# Designing a minibinder for a bacterial colicin-domain protein

How can a small protein grip a surface made mostly of β-strands? An exposed strand offers backbone hydrogen bonds to a partner that lines up with it, while nonpolar side chains need close cover and charges need water or a counter-charge. Here the target is a channel-forming colicins domain-containing protein from Verrucomicrobiales, possibly just one domain of it, and the binder has 90 residues.

Target sequence: MPVNGLLLTLTEDEKLAQDALLVVAGREDIELGERTGRWQPVVVETEGTRQSHEVHEWLQSVEGVLMVDVVFSSVSEPGEKVKSSDQEANQKAGERSRETDAELPSE

Starting binder: QFNFEFFLKFADKTKFGKELRKFIEEAQELIREVKDPEKKKEIFSALFMILVRFIIEIKENPDMSEEEFDELLSKAELEFLEEYAKALAQ

The two are predicted to dock like this:
């Protein structure tokens, strides 16, 4: 199962931060690590990369969570060539395939 | 298999990213040699928490000098080796 290690940055409003952690802890697919000040490490274990992405986006939406940083991710081989969630924006012109420019990226 | 590339792409934009990448790669090699899955998981969890504390110290000291970074990295390396040895001794 995919496992992701994330670091949450909590708001400095401690009441709101505690409320956010109660909300986050309510999910069974999330395990909280030891908090240090406004930083809360979490481990997310899901059944696939789609669920992992949904949990990551949900965490970013929780009031009191200011930022979510990915420290590591684990992917049970998806046969994957996907390096990141967005490879690039593309504008392909001049080549007959997509390798050269078009898709190139912004981030 | 565990992948730190998302974090390391961010770190590579700083002068510290290469040293941090080297530490992580060496730690992963040591973890790969551990045969017991439960010990391997324990040691990896220790690495995760060491990196989290390391990241927090960088975030709290954005003007960190290279000397301060080298000391922090040496401390993280020592801490990892201590956790590695403890897990194997069980």
């Amino acid at each position: 199962m995919p496992v992701n290690g994330l670091l949450l940055t909590l708001t400095e409003d401690e009441k709101l931060a505690q409320d956010a952690l109660l909300v986050v802890a309510g999910r069974e697919d999330i395990e909280l690590g030891e908090r240090t000040g406004r930083w809360q490490p979490v481990v997310v274990e899901t059944e696939g990369t789609r669920q992992s992405h949904e949990v990551h986006e949900w965490l970013q939406s929780v009031e009191g969570v200011l930022m979510v940083d990915v420290v590591f991710s684990s992917v049970s081989e998806p046969g994957e060539k996907v390096k990141s969630s967005d490879q690039e924006a593309n504008q392909k012109a001049g080549e007959r395939s997509r390798e050269t420019d078009a898709e190139l990226p912004s981030e | 298999q565990f992948n730190f590339e998302f974090f390391l792409k961010f770190a590579d934009k700083t002068k510290f990213g290469k040293e941090l990448r080297k530490f992580i790669e060496e730690a992963q090699e040591l973890i790969r040699e551990v045969k017991d899955p439960e010990k391997k998981k324990e040691i990896f969890s220790a690495l995760f928490m060491i990196l989290v504390r390391f990241i927090i110290e960088i975030k709290e000291n954005p003007d960190m000098s290279e000397e301060e970074f080298d000391e922090l990295l040496s401390k993280a390396e020592l801490e990892f080796l201590e956790e590695y040895a403890k897990a194997l001794a069980q």

All structures and effects on binding are computed estimates, and none has been tested experimentally.

In the starting model, the binder's first strand lies along target V70 to S74, and its second helix covers a neighbouring patch that includes target W39 and P41. Each trial makes substitutions in the best design so far, called the parent sequence, and is compared with it.

## Trial 1: F4I

What happens when F4I puts a branched aliphatic side chain in the binder's first strand? The modelled interface deteriorates. Binder F4 lies against target V71 and F72, whereas the variant cannot be placed reliably on the target. Isoleucine is also hydrophobic, so the loss suggests that the ring's reach or flat shape matters. The parent sequence stays.

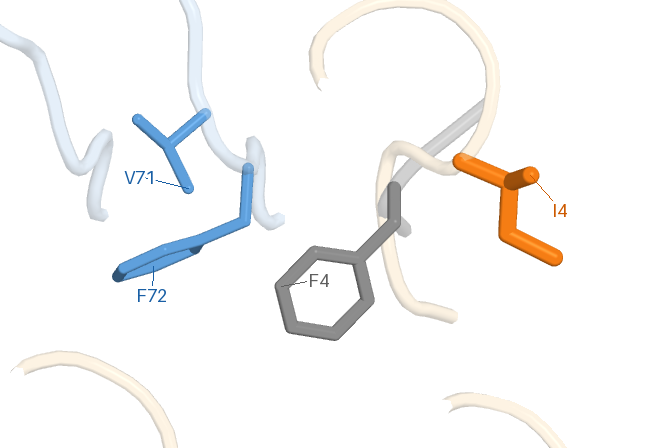
F4I beside target V71 and F72, with the variant laid onto the parent's pose; in the close-ups the old side chain is gray, the new one orange and target residues blue. Each close-up shows one of several predicted models, with close polar atoms joined by dashes; the discussion ignores those that don't recur across predictions.

## Trial 2: F2L/V52I

How does the binder respond to F2L/V52I? It is predicted to bind worse. In the parent, strand residue F2 rests on target F72 and S74, and V52 in the second helix meets target P41. Leucine may cover less surface, or isoleucine may crowd the proline, but the variant has no dependable pose in which to check either idea. Neither substitution is kept.

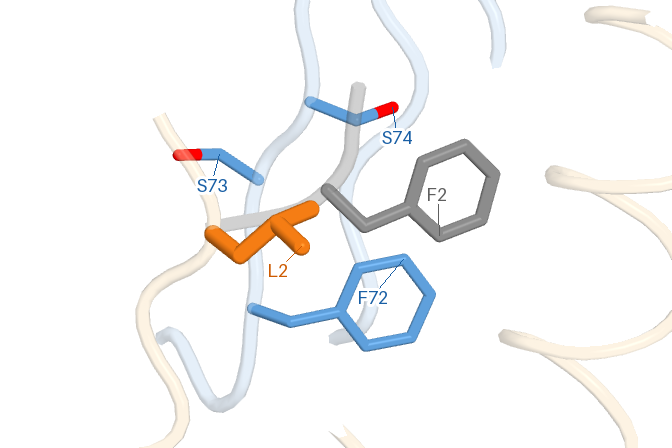
F2L with target F72, S73 and S74.

## Trial 3: Q1M/M49W

What follows from Q1M/M49W, at the strand's tip and in the second helix? The result is a predicted loss. Binder Q1 only grazes target S73 to V75, while M49 sits against target P41. Tryptophan could be too bulky there, although the paired substitutions and the variant's uncertain placement leave the cause open. The starting design remains the parent.

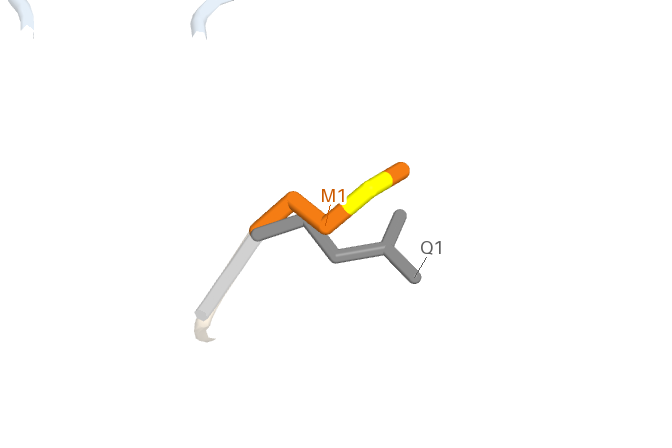
Q1M with the variant laid onto the parent's pose, where no target residue is near enough to be drawn.

## Trial 4: N3R/K59R

What do two arginines, N3R/K59R, do to the complex? The modelled interaction gets stronger. On the binder's strand, R3 keeps the backbone hydrogen bond to target S73 and adds contact with V75, plausibly through its long aliphatic stem. On the second helix, R59 preserves the salt bridge to target D69 but gives up lysine's packing against W39. Binder F48 also reaches target L6. The arginines share the credit, and both enter the parent sequence.

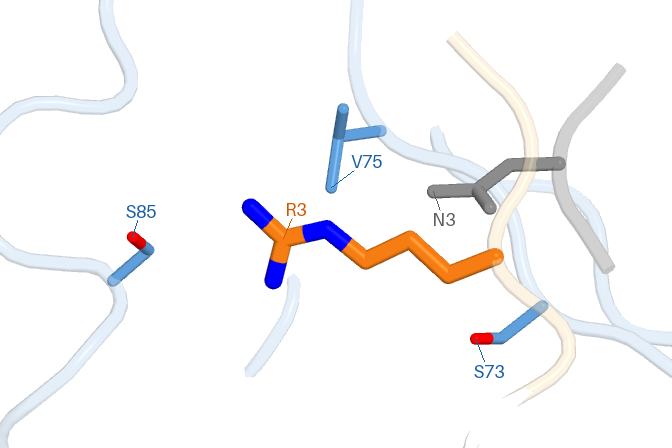
N3R with target S73, V75 and S85.

## Trial 5: F7V

Does shrinking a strand side chain with F7V matter? Predicted binding is essentially unchanged. Binder F7 merely brushes target V70 and V71 in this parent, and valine, which suits β-strands, settles against V71. Elsewhere, binder F48 loses target L6 and binder L51 loses target V71. The ring seems to contribute little in this pose, but replacing it brings no advantage, so F7 stays.

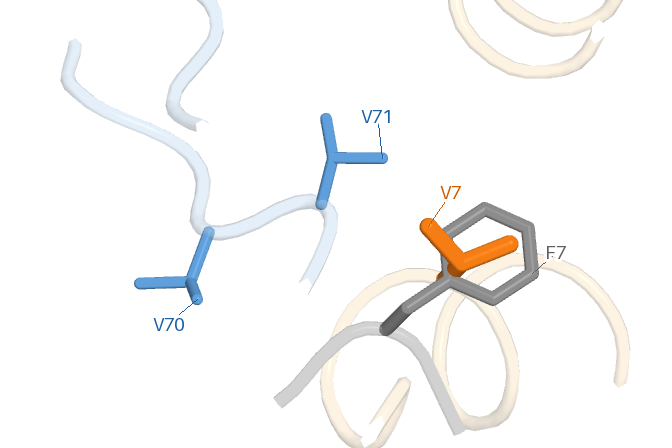
F7V with target V70 and V71.

## Trial 6: R3N/F48M

How does R3N/F48M fare? The modelled interface deteriorates sharply. Binder F48, in the second helix, normally fills a broad hydrophobic patch formed by target G5, L6, P41, V42, V43, V71 and F72. A slender, flexible methionine probably fills it less well. However, R3N also removes the side chain that touches target V75, and the variant has no trustworthy pose to separate these effects. Both are discarded.

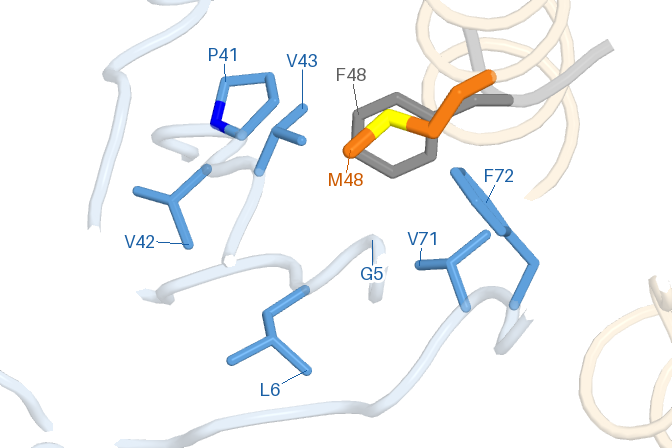
F48M with target G5, L6, P41, V42, V43, V71 and F72.

## Trial 7: R3M/I55A

What is the effect of R3M/I55A? There is a large predicted loss, with no well-defined binding arrangement. In the parent, binder R3 pairs with target S73 and touches V75, while I55 in the second helix contacts target L7. Methionine retains much of arginine's length without its charge, and alanine removes most of a hydrophobic side chain. Either change could be responsible, and the parent is retained.

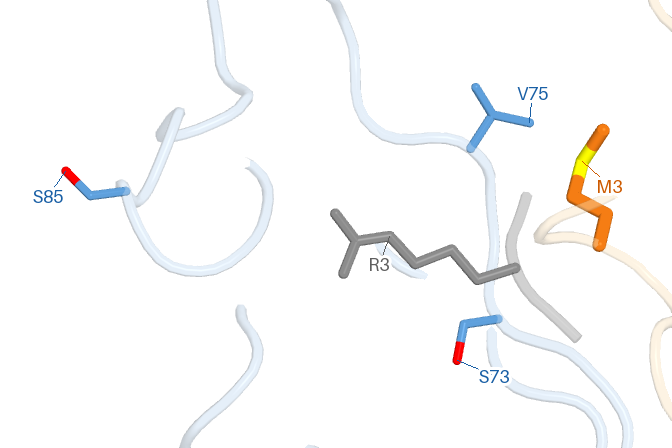
R3M with target S73, V75 and S85.

## Trial 8: Q1S/A11Q/M49Y

Where does Q1S/A11Q/M49Y take the design? It is predicted to bind better. Binder S1 keeps the backbone hydrogen bond that Q1 makes to target V75, and loop position 11 has no lasting target contact with either residue. Y49 maintains contact with target P41 and extends to G33; aromatic rings often sit well against proline and glycine.

The binder also shifts. Its E5 now touches target V70, pairs with the V71 backbone and hydrogen-bonds to S73, while its F6, F48 and L51 lose contact with target V70, L6 and V71, respectively. Wider coverage and extra strand pairing may explain the gain, though no substitution is isolated. All three carry forward.

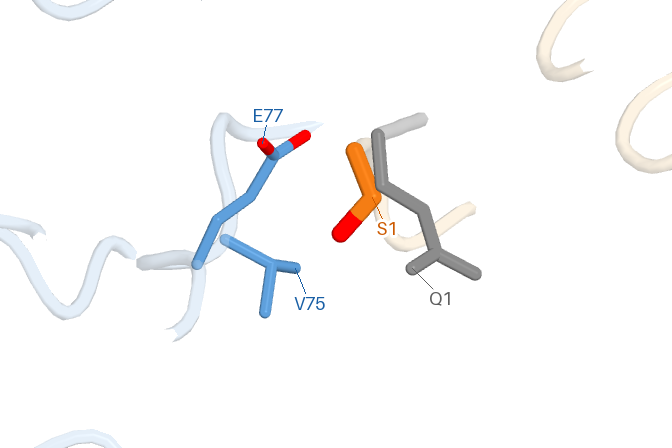
Q1S with target V75 and E77.

## Trial 9: F2K/E60D

What comes of F2K/E60D? The modelled interaction gets much weaker, and the binder's position becomes uncertain. F2K replaces the ring lying on target F72 and S74 with a flexible, charged chain. E60D, at the end of the second helix, shortens a side chain that leans on target W39. Each could strip cover from an aromatic target residue. Neither is adopted.

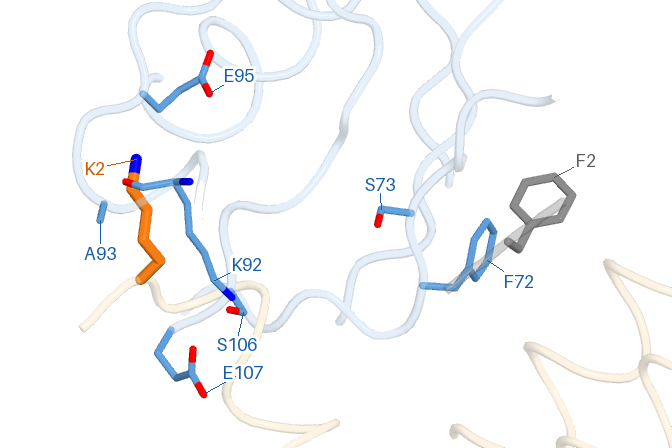
F2K with the variant laid onto the parent's pose, showing target F72, S73, K92, A93, E95, S106 and E107.

## Trial 10: K9L/F48M/Y49W

How does the complex respond to K9L/F48M/Y49W? A large predicted loss follows, and no reliable pose emerges. Binder K9, in a loop, forms a salt bridge with the target's terminal E107, which leucine cannot do. The other substitutions alter the rings covering the target's patch around P41. F48M and tryptophan at 49 have now each appeared in two losing variants, which casts suspicion on them without isolating either. The parent stands.

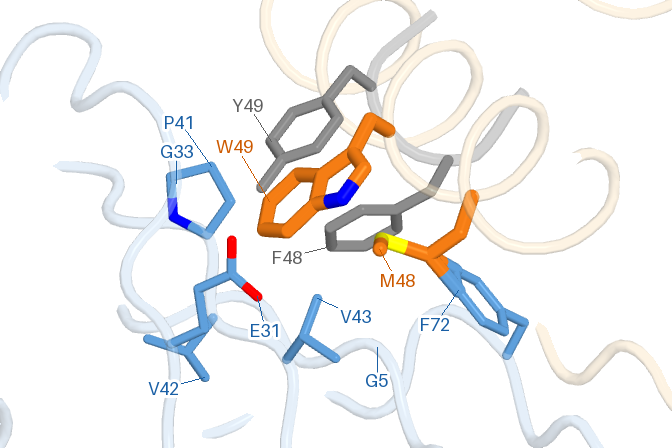
F48M and Y49W with target G5, E31, G33, P41, V42, V43 and F72.

## Trial 11: E60N

What does E60N do on its own? The binder is predicted to bind far worse. N60 still contacts target W39, but the pose moves. Binder S1 loses its backbone bond to target V75, and E5 loses its bonds to V71 and S73. Restored packing of binder F48 on target L6 and L51 on V71 does not compensate. Since aspartate also appears in a losing variant, glutamate's length may matter, although the local contacts do not explain the distant disruption. E60 is retained.

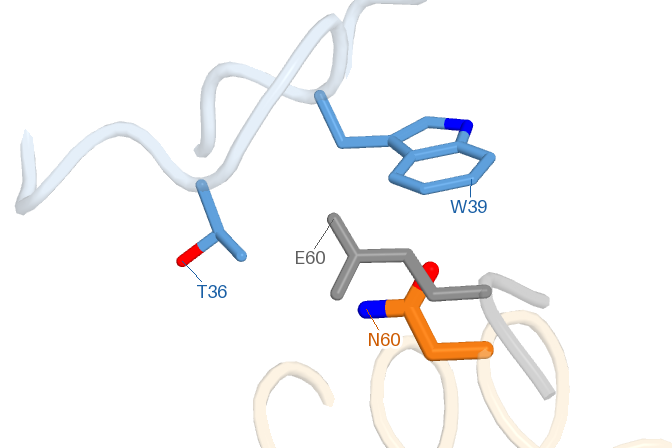
E60N with target T36 and W39.

## Trial 12: E5V

What happens when E5V removes a charge from the binder's strand? The modelled interface improves. V5 keeps the packing against target V70 and the backbone bond to V71, while giving up the hydrogen bond to S73. As the pose adjusts, binder F4 regains contact with target V71. Valine's preference for strands and its match to a nonpolar neighbour probably outweigh the lost bond. V5 joins the parent sequence.

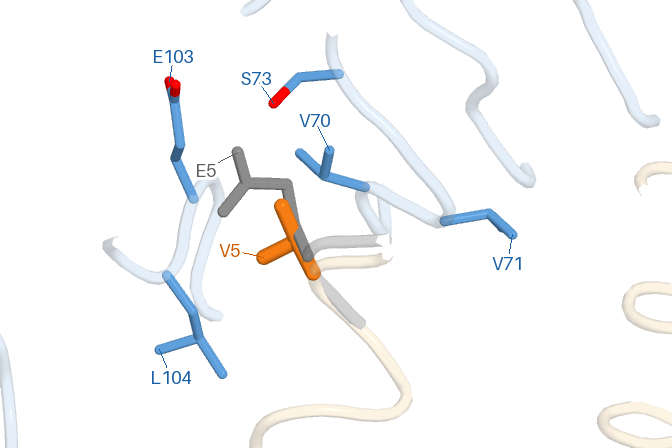
E5V with the old binder laid onto the new pose, showing target V70, V71, S73, E103 and L104.

## Trial 13: F2T

How does F2T, another β-branched substitution in the strand, compare? The modelled interaction gets weaker. Where binder F2 covers target F72 and S74, threonine only skims S74 and V75. The strand slides by two residues: binder R3 pairs with target V75 instead of S73, and V5 pairs with S73. Binder S1 loses its bond to V75, and F4 trades target V71 for S74. The ring seems to help hold the parent's alignment, consistent with the losses involving leucine and lysine here. F2 stays.

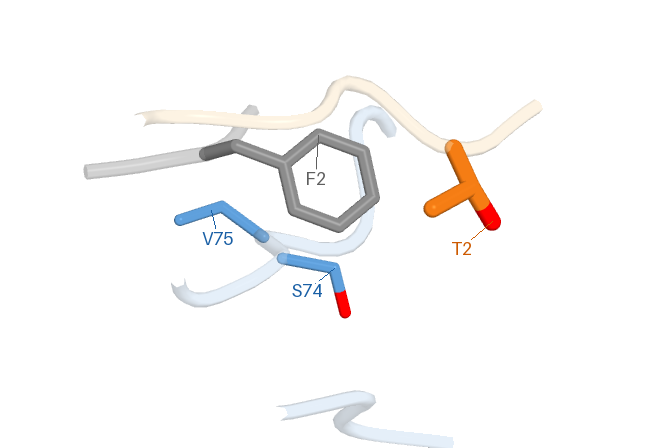
F2T with the old binder laid onto the new pose, showing target S74 and V75.

## Trial 14: K9P/F44G

What results from K9P/F44G, in the binder's loop and second helix? The pair gives a predicted gain. Position 9 has no persistent target contact before or after, and glycine abandons the contact between binder F44 and target F72. The strand slides along the target: binder S1 now pairs with E77 instead of V75, while R3 pairs with V75 and touches E77. Binder F2 leaves target F72 and S74.

Proline may restrain the loop, and removing F44 may free room for this alignment, but their contributions cannot be separated. A similar slide accompanies the loss in trial 13, so sliding alone does not explain the gain. Both substitutions carry forward.

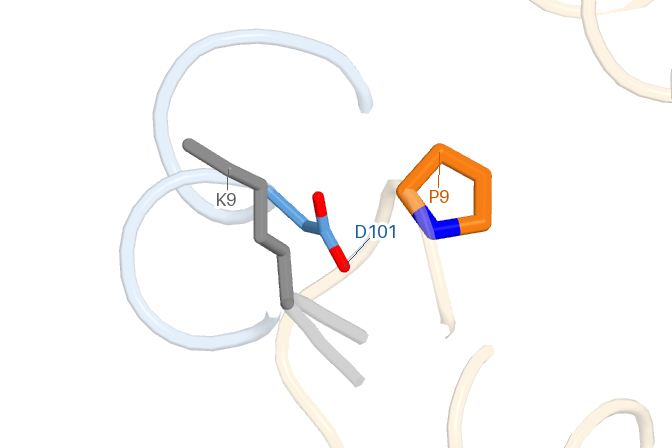
K9P with the old binder laid onto the new pose, showing target D101.

## Trial 15: F4Y/I55P

What do F4Y/I55P do together? The modelled interface deteriorates severely. Binder Y4 keeps contact with target F72 but loses S74, and P55 still touches target L7. In the shifted pose, binder F6 and L51 leave target V71, while binder V52 reaches it and F2 reaches target S74. Proline lacks the backbone NH needed within a helix, making distortion a plausible cause, though tyrosine's added hydroxyl may also contribute. The parent is unchanged.

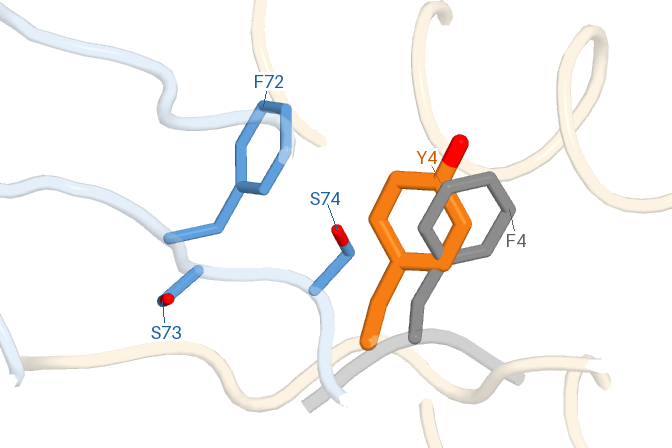
F4Y with target F72, S73 and S74.

## Trial 16: L51F

What is the effect of enlarging a second-helix side chain with L51F? The variant is predicted to bind better. Like leucine, F51 contacts target V71, and its broader face may fit there more fully. Binder R32, in the first helix, gains contact with target E77, while binder V52 and I55 lose target L7. The gain belongs to this one substitution, although some of it may come through those indirect adjustments. F51 is kept.

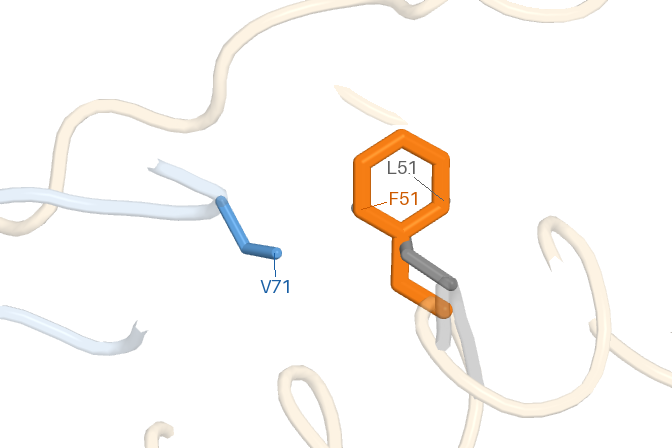
L51F with target V71.

## The resulting design

The best design overall carries Q1S/N3R/E5V/K9P/A11Q/F44G/M49Y/L51F/K59R. It has a confidently modelled interface and is predicted to bind far better than the starting binder.

Final binder: SFRFVFFLPFQDKTKFGKELRKFIEEAQELIREVKDPEKKKEIGSALFYIFVRFIIEIRENPDMSEEEFDELLSKAELEFLEEYAKALAQ

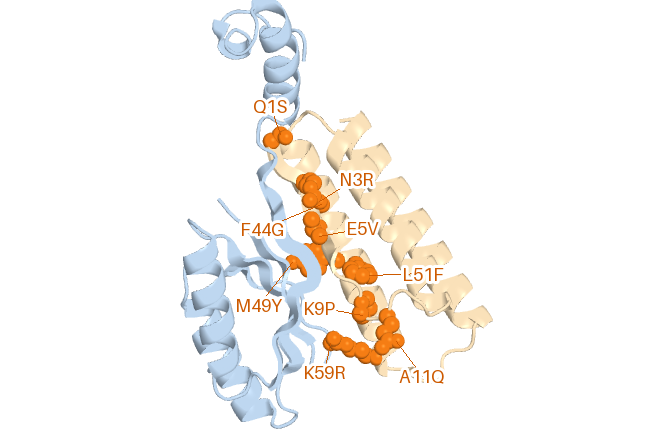
The whole final complex, with the target pale blue, the binder pale orange and side chains that differ from the start as orange spheres.

## What this target wants from a binder

The predictions favor a strand that pairs with the target's backbone, with binder positions 1, 3, 5 and 7 bonding to target E77, V75, S73 and V71, respectively. Valine suits position 5, and phenylalanines at 4, 6 and 7 cover the stretch from target V70 to S74, although valine is tolerated at 7 in an earlier pose.

On the binder's second helix, the favored designs place aromatic side chains at 48, 49 and 51 over the nonpolar surface around target P41 and V71. Smaller hydrophobic residues at 52 and 56 cover target P41, T36 and W39. At the margins, binder R3 and R32 form salt bridges with target E77, R59 forms one with D69, and E60 rests on W39.

The clearest predicted penalties come from isoleucine at binder position 4, asparagine at 60 and, before the strand slides, threonine at 2. Methionine at 48, tryptophan at 49 and proline at 55 also look best avoided, though each is tested only alongside other substitutions. Because the strand can change its alignment, each side chain should be judged in the pose of the current parent.